Side-chain choices in a minibinder against phage protein Gp37/Gp68

A lysine stands out on a helix of the target, phage protein Gp37/Gp68: it meets an acidic, an aromatic and an aliphatic side chain of the starting 88-residue minibinder. All structures here are modeled, so every effect on binding is a prediction rather than a measurement.

Target sequence: MIVCEPLLERIDLSPYLGDWVESVTVGGESGDEARLCEYDWILDIRRQCMEADVPFRFKQTGANFKKDGKLYRIPRKLQHVQARKANINTEKRTQDQLSGTYSET

Starting binder: DDNFELVKARYLTYRDKNGNLKKVLIEIFVDRKKDGSHIFYVVAFEVMPSGRVDLIDFVRVDLPPSQKRAKTTVQIGPGVTQTVEVLV

Here is the predicted structure of the unmutated complex.
């Protein structure tokens, strides 16, 4: 699993993405002095993940969030909810029977 | 924060400048502060046919302890706003 939290800039993960990567999780910085997280950076990682057939997760927005040219101050309790509502998470396209629902913990 | 919750969620539709029906979800959250003040967050989403929602606007309204209501506007589409009343 690759974790980009806090995501503070546009990142090229493509050199690190492959079949050995279970998933990528991204999120912004959550505190009162949170640095900017842009939705475009999140979507760019999502595109990279889809091209590599790696599951992508948008976990939370962070407190200082930019989308479509607008800046948002998002309270901590809404950061996860707003990310989930975007509904941009992806699953692996190719499956075999070893990736069933009874995975070990 | 002292007491944070979703107090209202409603769907609405409007017809855009091209005649297309657009579906919007408006959610209102409150953060109730210990000093008796309130912070309301009015959040508008476009609801896509897939069921995915896209954030359109996010408006913060601060009410001092003496104030029990306010009206604000939230954008629900390009050049389209909705008046929303927040109530303590």
């Amino acid at each position: 699993m690759i974790v980009c939290e806090p995501l503070l800039e546009r990142i090229d993960l493509s050199p690190y993405l492959g079949d050995w990567v279970e998933s990528v999780t991204v999120g912004g910085e959550s505190g009162d002095e949170a640095r900017l997280c842009e939705y475009d950076w999140i979507l760019d990682i999502r595109r990279q993940c889809m091209e590599a057939d790696v599951p992508f997760r948008f976990k939370q927005t962070g407190a200082n969030f930019k989308k479509d040219g607008k800046l948002y101050r998002i309270p901590r309790k809404l950061q996860h909810v707003q990310a989930r509502k975007a509904n941009i998470n992806t699953e692996k396209r190719t499956q075999d029977q070893l990736s069933g629902t009874y995975s070990e913990t | 924060d002292d007491n944070f919750e979703l107090v209202k969620a409603r769907y609405l539709t409007y017809r855009d400048k091209n005649g297309n029906l657009k579906k919007v979800l408006i959610e209102i959250f409150v953060d109730r502060k210990k000093d008796g003040s309130h912070i309301f967050y009015v959040v508008a989403f476009e609801v896509m046919p897939s069921g995915r929602v896209d954030l359109i606007d996010f408006v913060r309204v601060d009410l001092p302890p003496s104030q029990k209501r306010a009206k604000t506007t939230v954008q629900i589409g390009p050049g389209v706003t909705q008046t929303v009343e927040v109530l303590v």

That lysine is target K85, and it shares its helix with L78 and Q82. The site continues across a loop carrying I74 and P75 to a strand carrying K70 and Y72. Replacements are always in the binder, and each step is compared with the running best, initially the starting design.

1. Binder E27, on strand 2, forms a salt bridge with target K85. What does E27W do? Result: The variant ranks worse and is set aside. It cannot be placed reliably on the target, so its contacts are unknown. Tryptophan adds bulk and removes the negative charge, which probably costs the pairing with the lysine.

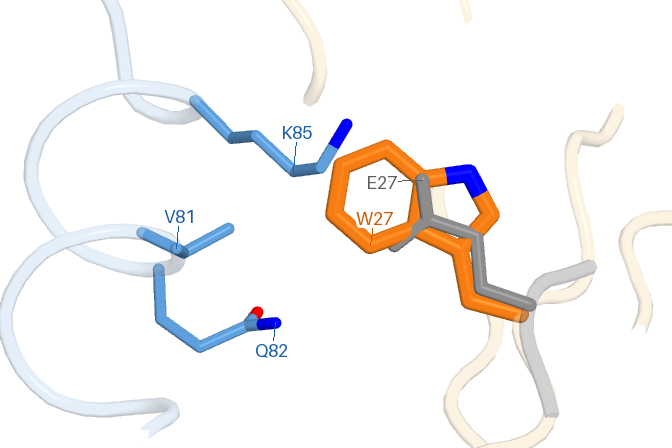
E27W is overlaid on the earlier pose, with the old side chain gray, the new one orange, and target V81, Q82 and K85 blue. These views use one predicted model apiece and draw its polar contacts as dashes; the discussion ignores those that don't recur across predictions.

2. Binder F4 rests against target P75, K77 and L78, while binder R52 grazes target A86 and N87. Binder L55 and F58 both meet target Y72, and F58 also covers target I74, P75 and L78. How does F4I+R52A+L55F+F58L fare? Result: Predicted affinity is lower, and the running best stays. The modeled complex is uncertain, and with four simultaneous replacements this step cannot assign blame to any one.

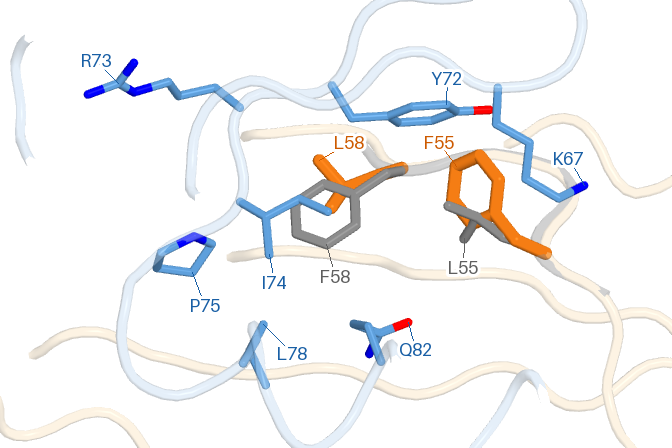
F58L and L55F are overlaid on the earlier pose near target Y72, I74, P75 and L78.

3. On strand 4, binder L55 lies against the ring of target Y72. What follows from L55S? Result: The replacement is expected to hurt and is dropped. No dependable binding position emerges. Serine is small and polar, so it probably leaves uncovered the aromatic surface that leucine shields from water.

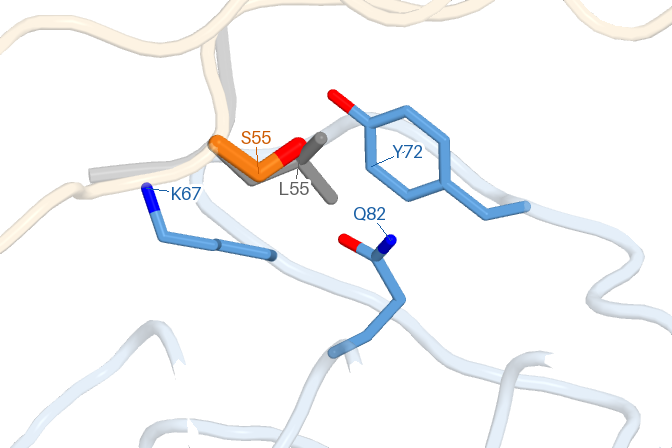
L55S is superimposed on the earlier pose beside target K67, Y72 and Q82.

4. Binder F29, on strand 2, contacts L78 of the target helix. What is the effect of F29I? Result: This design ranks lower, so F29 stays. Its placement is too uncertain to show contacts. Isoleucine is still hydrophobic, but it may lack the reach and flat face that a ring offers the target leucine.

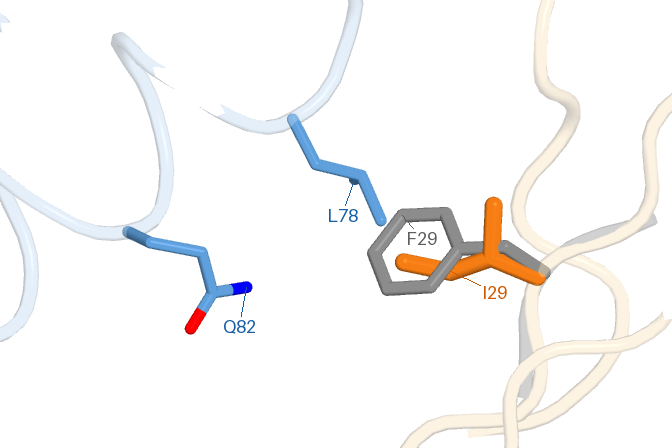
F29I is laid onto the earlier pose near target L78 and Q82.

5. From a binder loop, F4 touches target P75, K77 and L78. What happens with F4I alone? Result: Predicted affinity is far higher, and F4I enters the running best. Isoleucine keeps all those neighbors and adds a backbone hydrogen bond to target K77, perhaps because a smaller side chain lets the loop settle closer. The loss in step 2 thus seems to come from the other replacements or from the combination.

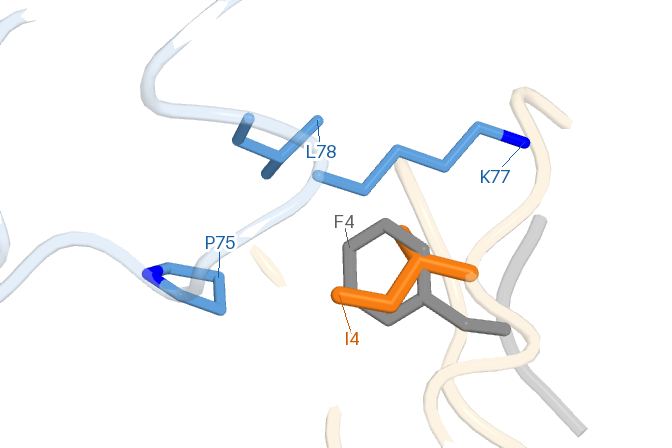
F4I is shown with target P75, K77 and L78.

6. Binder E27 still pairs with target K85. How does E27D, with the same charge on a shorter side chain, compare? Result: It ranks far worse and is not kept. The complex cannot be modeled with confidence. Taken with step 1, this suggests that the position needs both a negative charge and enough length to bring it to the lysine.

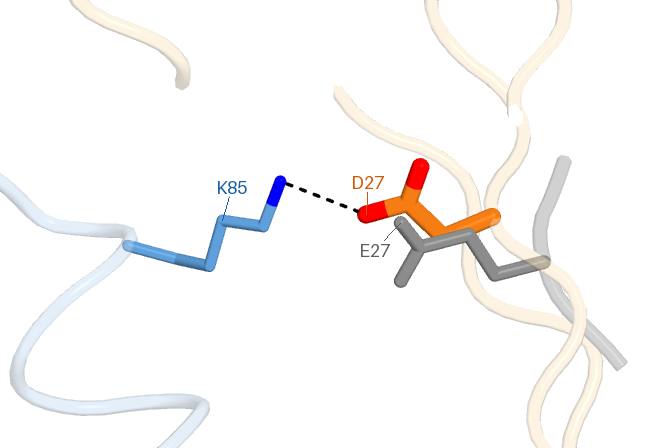
E27D is shown with target K85.

7. On strand 3, binder F45 leans on target Q82 and K85. What does F45V bring? Result: The change is computed to be strongly unfavorable and is discarded. There is no trustworthy pose to inspect. Valine may be too short to cover these long polar side chains, and its own side chain cannot hydrogen-bond to them.

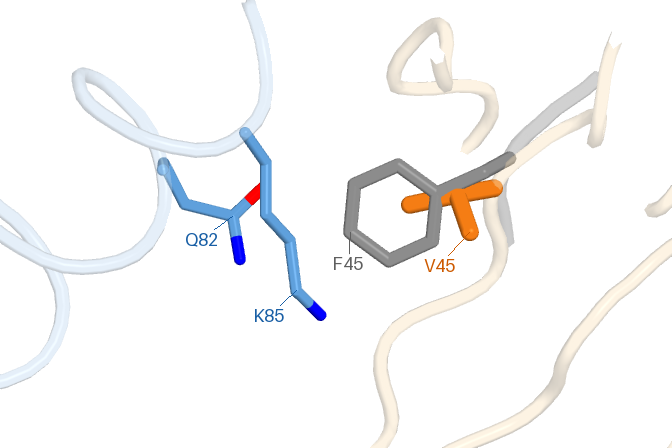
F45V appears beside target Q82 and K85.

8. Starting again from binder F45 against target Q82 and K85, what does F45N do? Result: The design ranks better and becomes the running best. N45 hydrogen-bonds to target Q82. Binder L55 also gains contact with target F65 and Q82, while binder F58 loses a contact with Q82. Since valine is small too, the benefit likely reflects the pairing of two amides and the nearby repacking more than size alone.

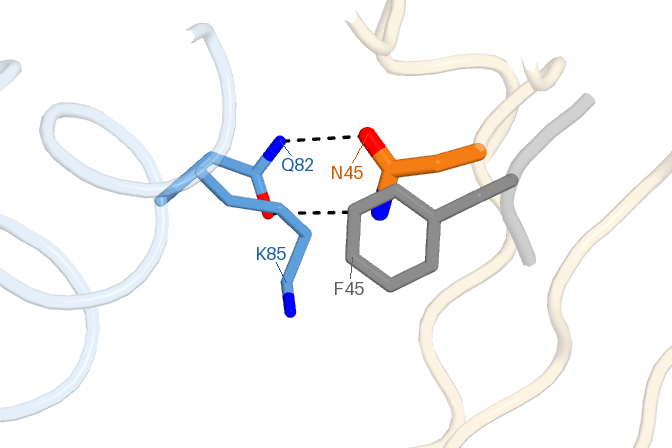
F45N appears beside target Q82 and K85.

9. Binder D54, on strand 4, only brushes target Y39 and K67. How does D54L fare? Result: Predicted affinity is much lower, so D54 remains. Leucine makes only marginal contact with target K67, and binder L55 loses touch with target Q82. These small shifts hardly explain so large an effect, though removing a negative charge near a lysine may contribute.

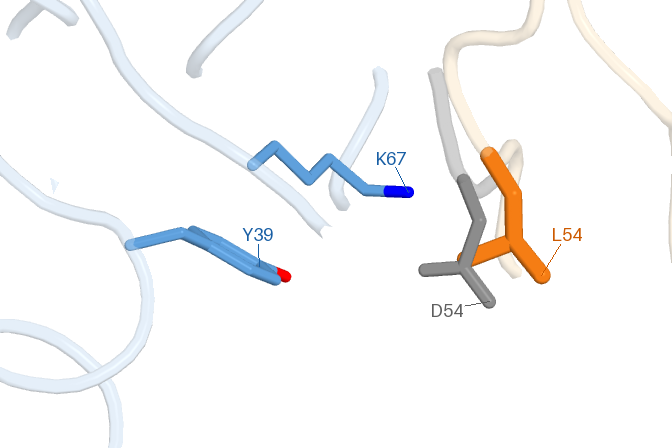
D54L is drawn with target Y39 and K67.

10. Binder I4 contacts target P75, K77 and L78, with a backbone hydrogen bond to K77. What comes of I4L, an exchange of isomers? Result: The variant ranks far lower, and isoleucine is retained. Leucine has the same local contacts, but binder L55 loses those with target F65 and Q82. Isoleucine's branch next to the backbone may help seat the binder, although the contacts at position 4 do not explain the difference.

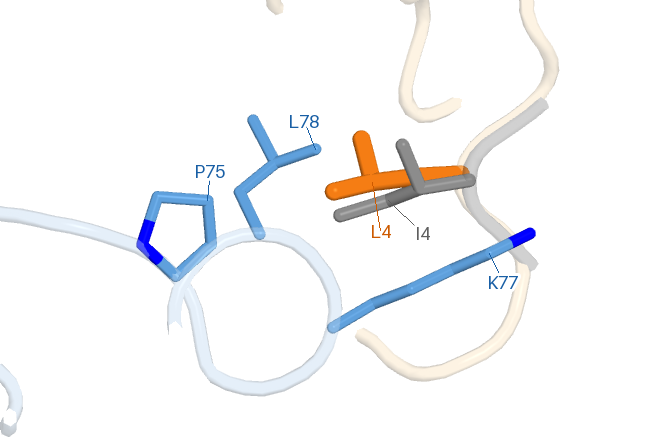
I4L is drawn with target P75, K77 and L78.

11. Binder V53, on strand 4, makes a nonpolar contact with target K85. What is the effect of V53E? Result: It is computed to be strongly favorable and is carried forward. Glutamate still lies along K85 and adds both a salt bridge and a backbone-to-backbone hydrogen bond with it. Binder R52 also gains a hydrogen bond to the backbone of target A86. Glutamate probably suits this spot because it complements the lysine's hydrocarbon stem as well as its charged tip.

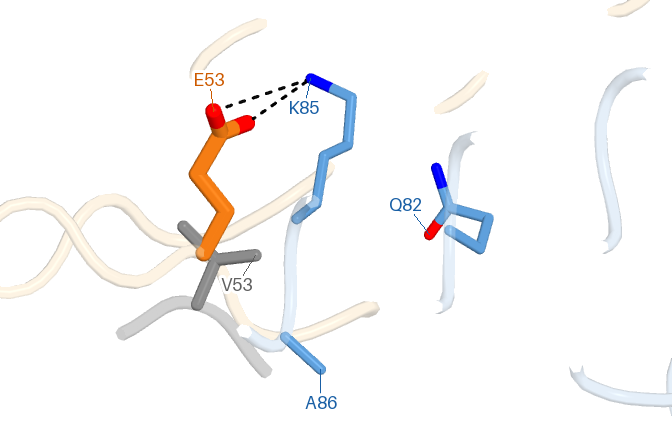
V53E is seen with target Q82, K85 and A86.

12. Binder R52, on strand 4, now bonds to the backbone of target A86 and rests against target N87. What does R52A do? Result: The ranking is about the same, and the running best keeps R52. Alanine only skims target K85, A86 and N87. Binder D54 gains a salt bridge with target K67 but also nears the like-charged target D68. The arginine's contacts may be worth little, or the new bridge may offset their loss.

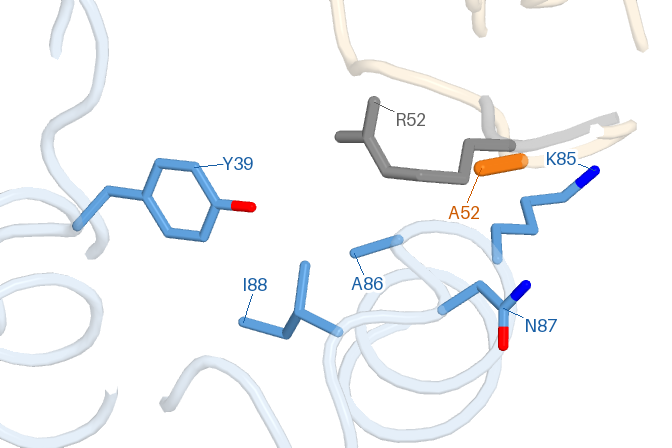
R52A is seen with target Y39, K85, A86, N87 and I88.

13. With binder R52 still engaging target A86 and N87, how does R52I compare? Result: This one ranks worse and is left behind. Like alanine, isoleucine makes only glancing contact with target K85, A86 and N87, but here binder D54 gains no salt bridge. The lost contacts may go uncompensated, or a branched side chain may fit this edge poorly.

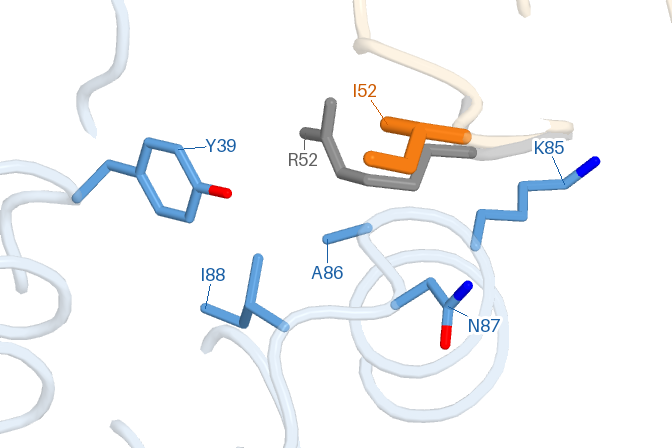
R52I is shown near target Y39, K85, A86, N87 and I88.

14. Binder F29 presents its ring to target L78. What follows from F29Y? Result: Predicted affinity is essentially unchanged, and the running best stays as it is. Tyrosine meets L78 as phenylalanine does. Alongside step 4, this suggests that the ring matters and an added hydroxyl is tolerated.

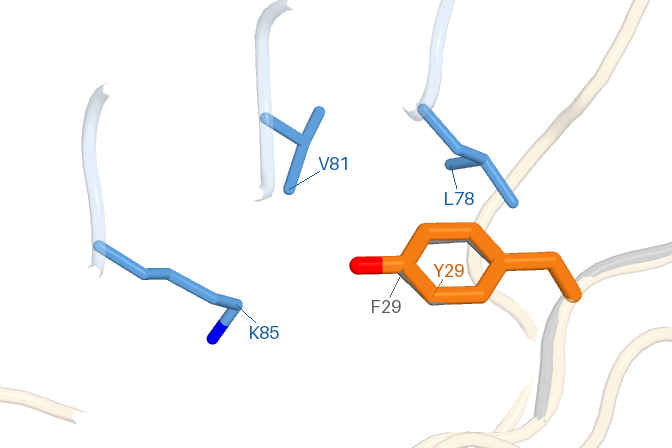
F29Y is shown near target L78, V81 and K85.

15. Binder F29 touches target L78, and binder R52 engages target A86 and N87. On strand 4, I56 makes backbone hydrogen bonds to target K70 and Y72, and F58 covers target Y72, I74, P75 and L78. How does F29Y+R52A+I56V+F58M fare? Result: The set is expected to help, and all four join the running best. Y29 keeps the L78 contact, A52 only grazes the target, V56 retains the bond to Y72 but not K70, and M58 meets Y72, I74 and L78 but not P75. Binder D54 pairs with target K67 while nearing D68, binder L55 regains target Q82, lost in step 11, and binder I4 loses target L78. F29Y and R52A are each neutral alone, so the gain may come from I56V, F58M or the combination, but no single replacement can be credited.

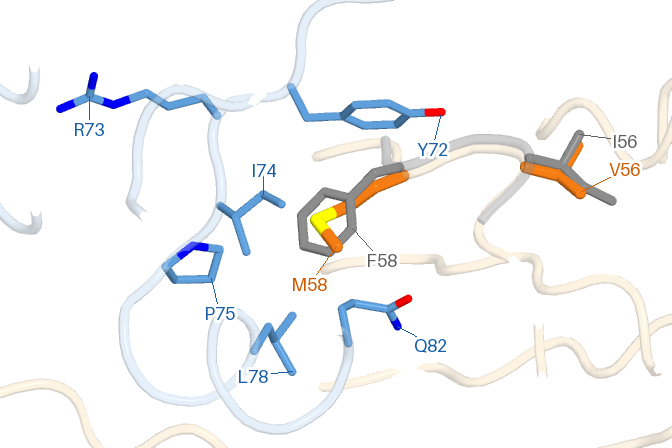
F58M and I56V are drawn with target Y72, R73, I74, P75, L78 and Q82.

16. Binder L55 now sits among target K67, Y72 and Q82, with a backbone hydrogen bond to K67. What happens with L55E? Result: The replacement is expected to hurt badly and is not adopted. Its position on the target is unresolved. Despite the nearby lysine, a carboxylate is probably costly where leucine supplies nonpolar packing.

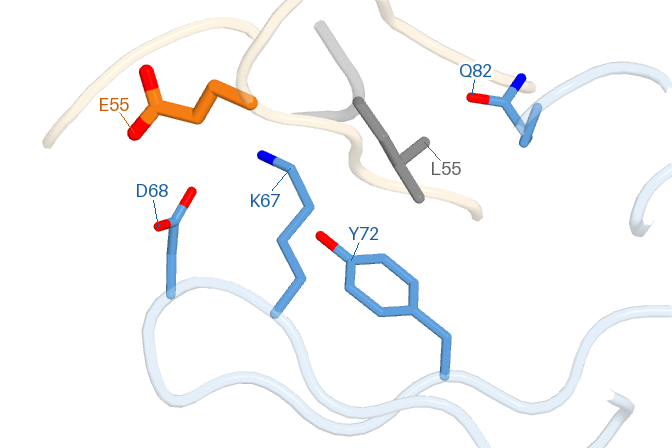
L55E is overlaid on the earlier pose near target K67, D68, Y72 and Q82.

17. Binder L55 has the same contacts with target K67, Y72 and Q82. What does L55N, uncharged and similar in shape, do? Result: It ranks far lower, and leucine stays. Asparagine preserves the backbone bond and contact with K67 but loses Y72 and Q82. Together with serine and glutamate, it points to a need for hydrophobic surface here.

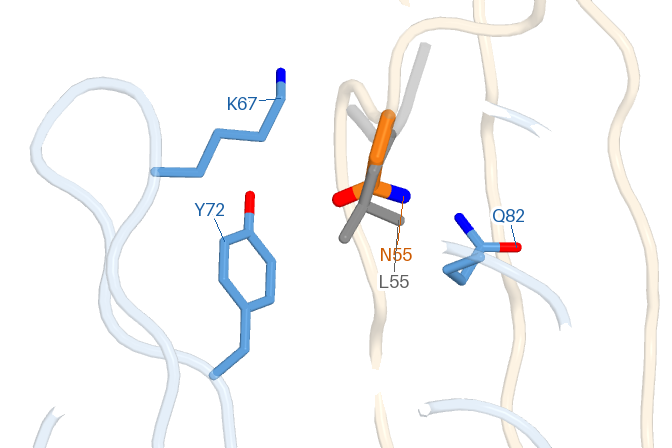
L55N appears with target K67, Y72 and Q82.

The best design overall is the one from step 15, carrying F4I+F29Y+F45N+R52A+V53E+I56V+F58M. It ranks far better than the start, and its interface is predicted with confidence.

Final binder: DDNIELVKARYLTYRDKNGNLKKVLIEIYVDRKKDGSHIFYVVANEVMPSGAEDLVDMVRVDLPPSQKRAKTTVQIGPGVTQTVEVLV

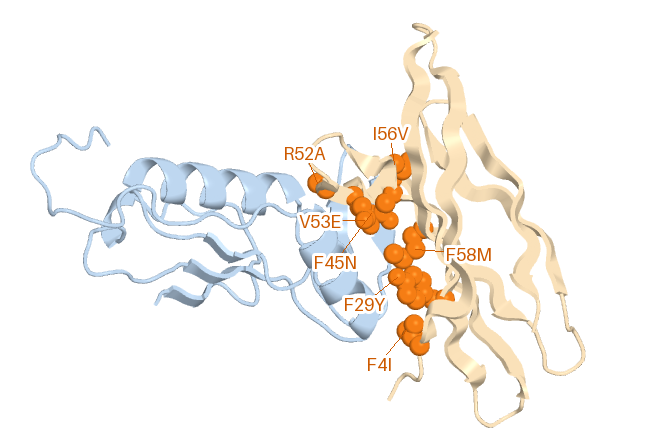
The whole final complex shows the target in pale blue, the binder in pale orange, and side chains that differ from the start as orange spheres.

Against this target, the predictions favor a hydrophobic center bordered by acidic side chains that reach the target's lysines. Target K85 is best served by glutamates at binder positions 27 and 53, while binder D54 pairs with target K67, and binder D57 and Q75 engage target K70. At binder position 45, asparagine is the preferred partner for target Q82.

In the center, the models favor binder L55 against target Y72, an aromatic ring at binder position 29 against target L78, and binder I4 beside target P75 and K77. Binder Y41 and M58 complete the cover over target I74, P75 and L78, and binder V56 makes a backbone bond to target Y72, though none of these three is tested alone. Binder position 52 accepts arginine or alanine.

The predictions argue against shortening or removing the acid at binder position 27, putting leucine at 4 or 54, placing a polar residue at 55, and using isoleucine at 29 or 52 or valine at 45. They favor matching length and branching as well as charge and polarity.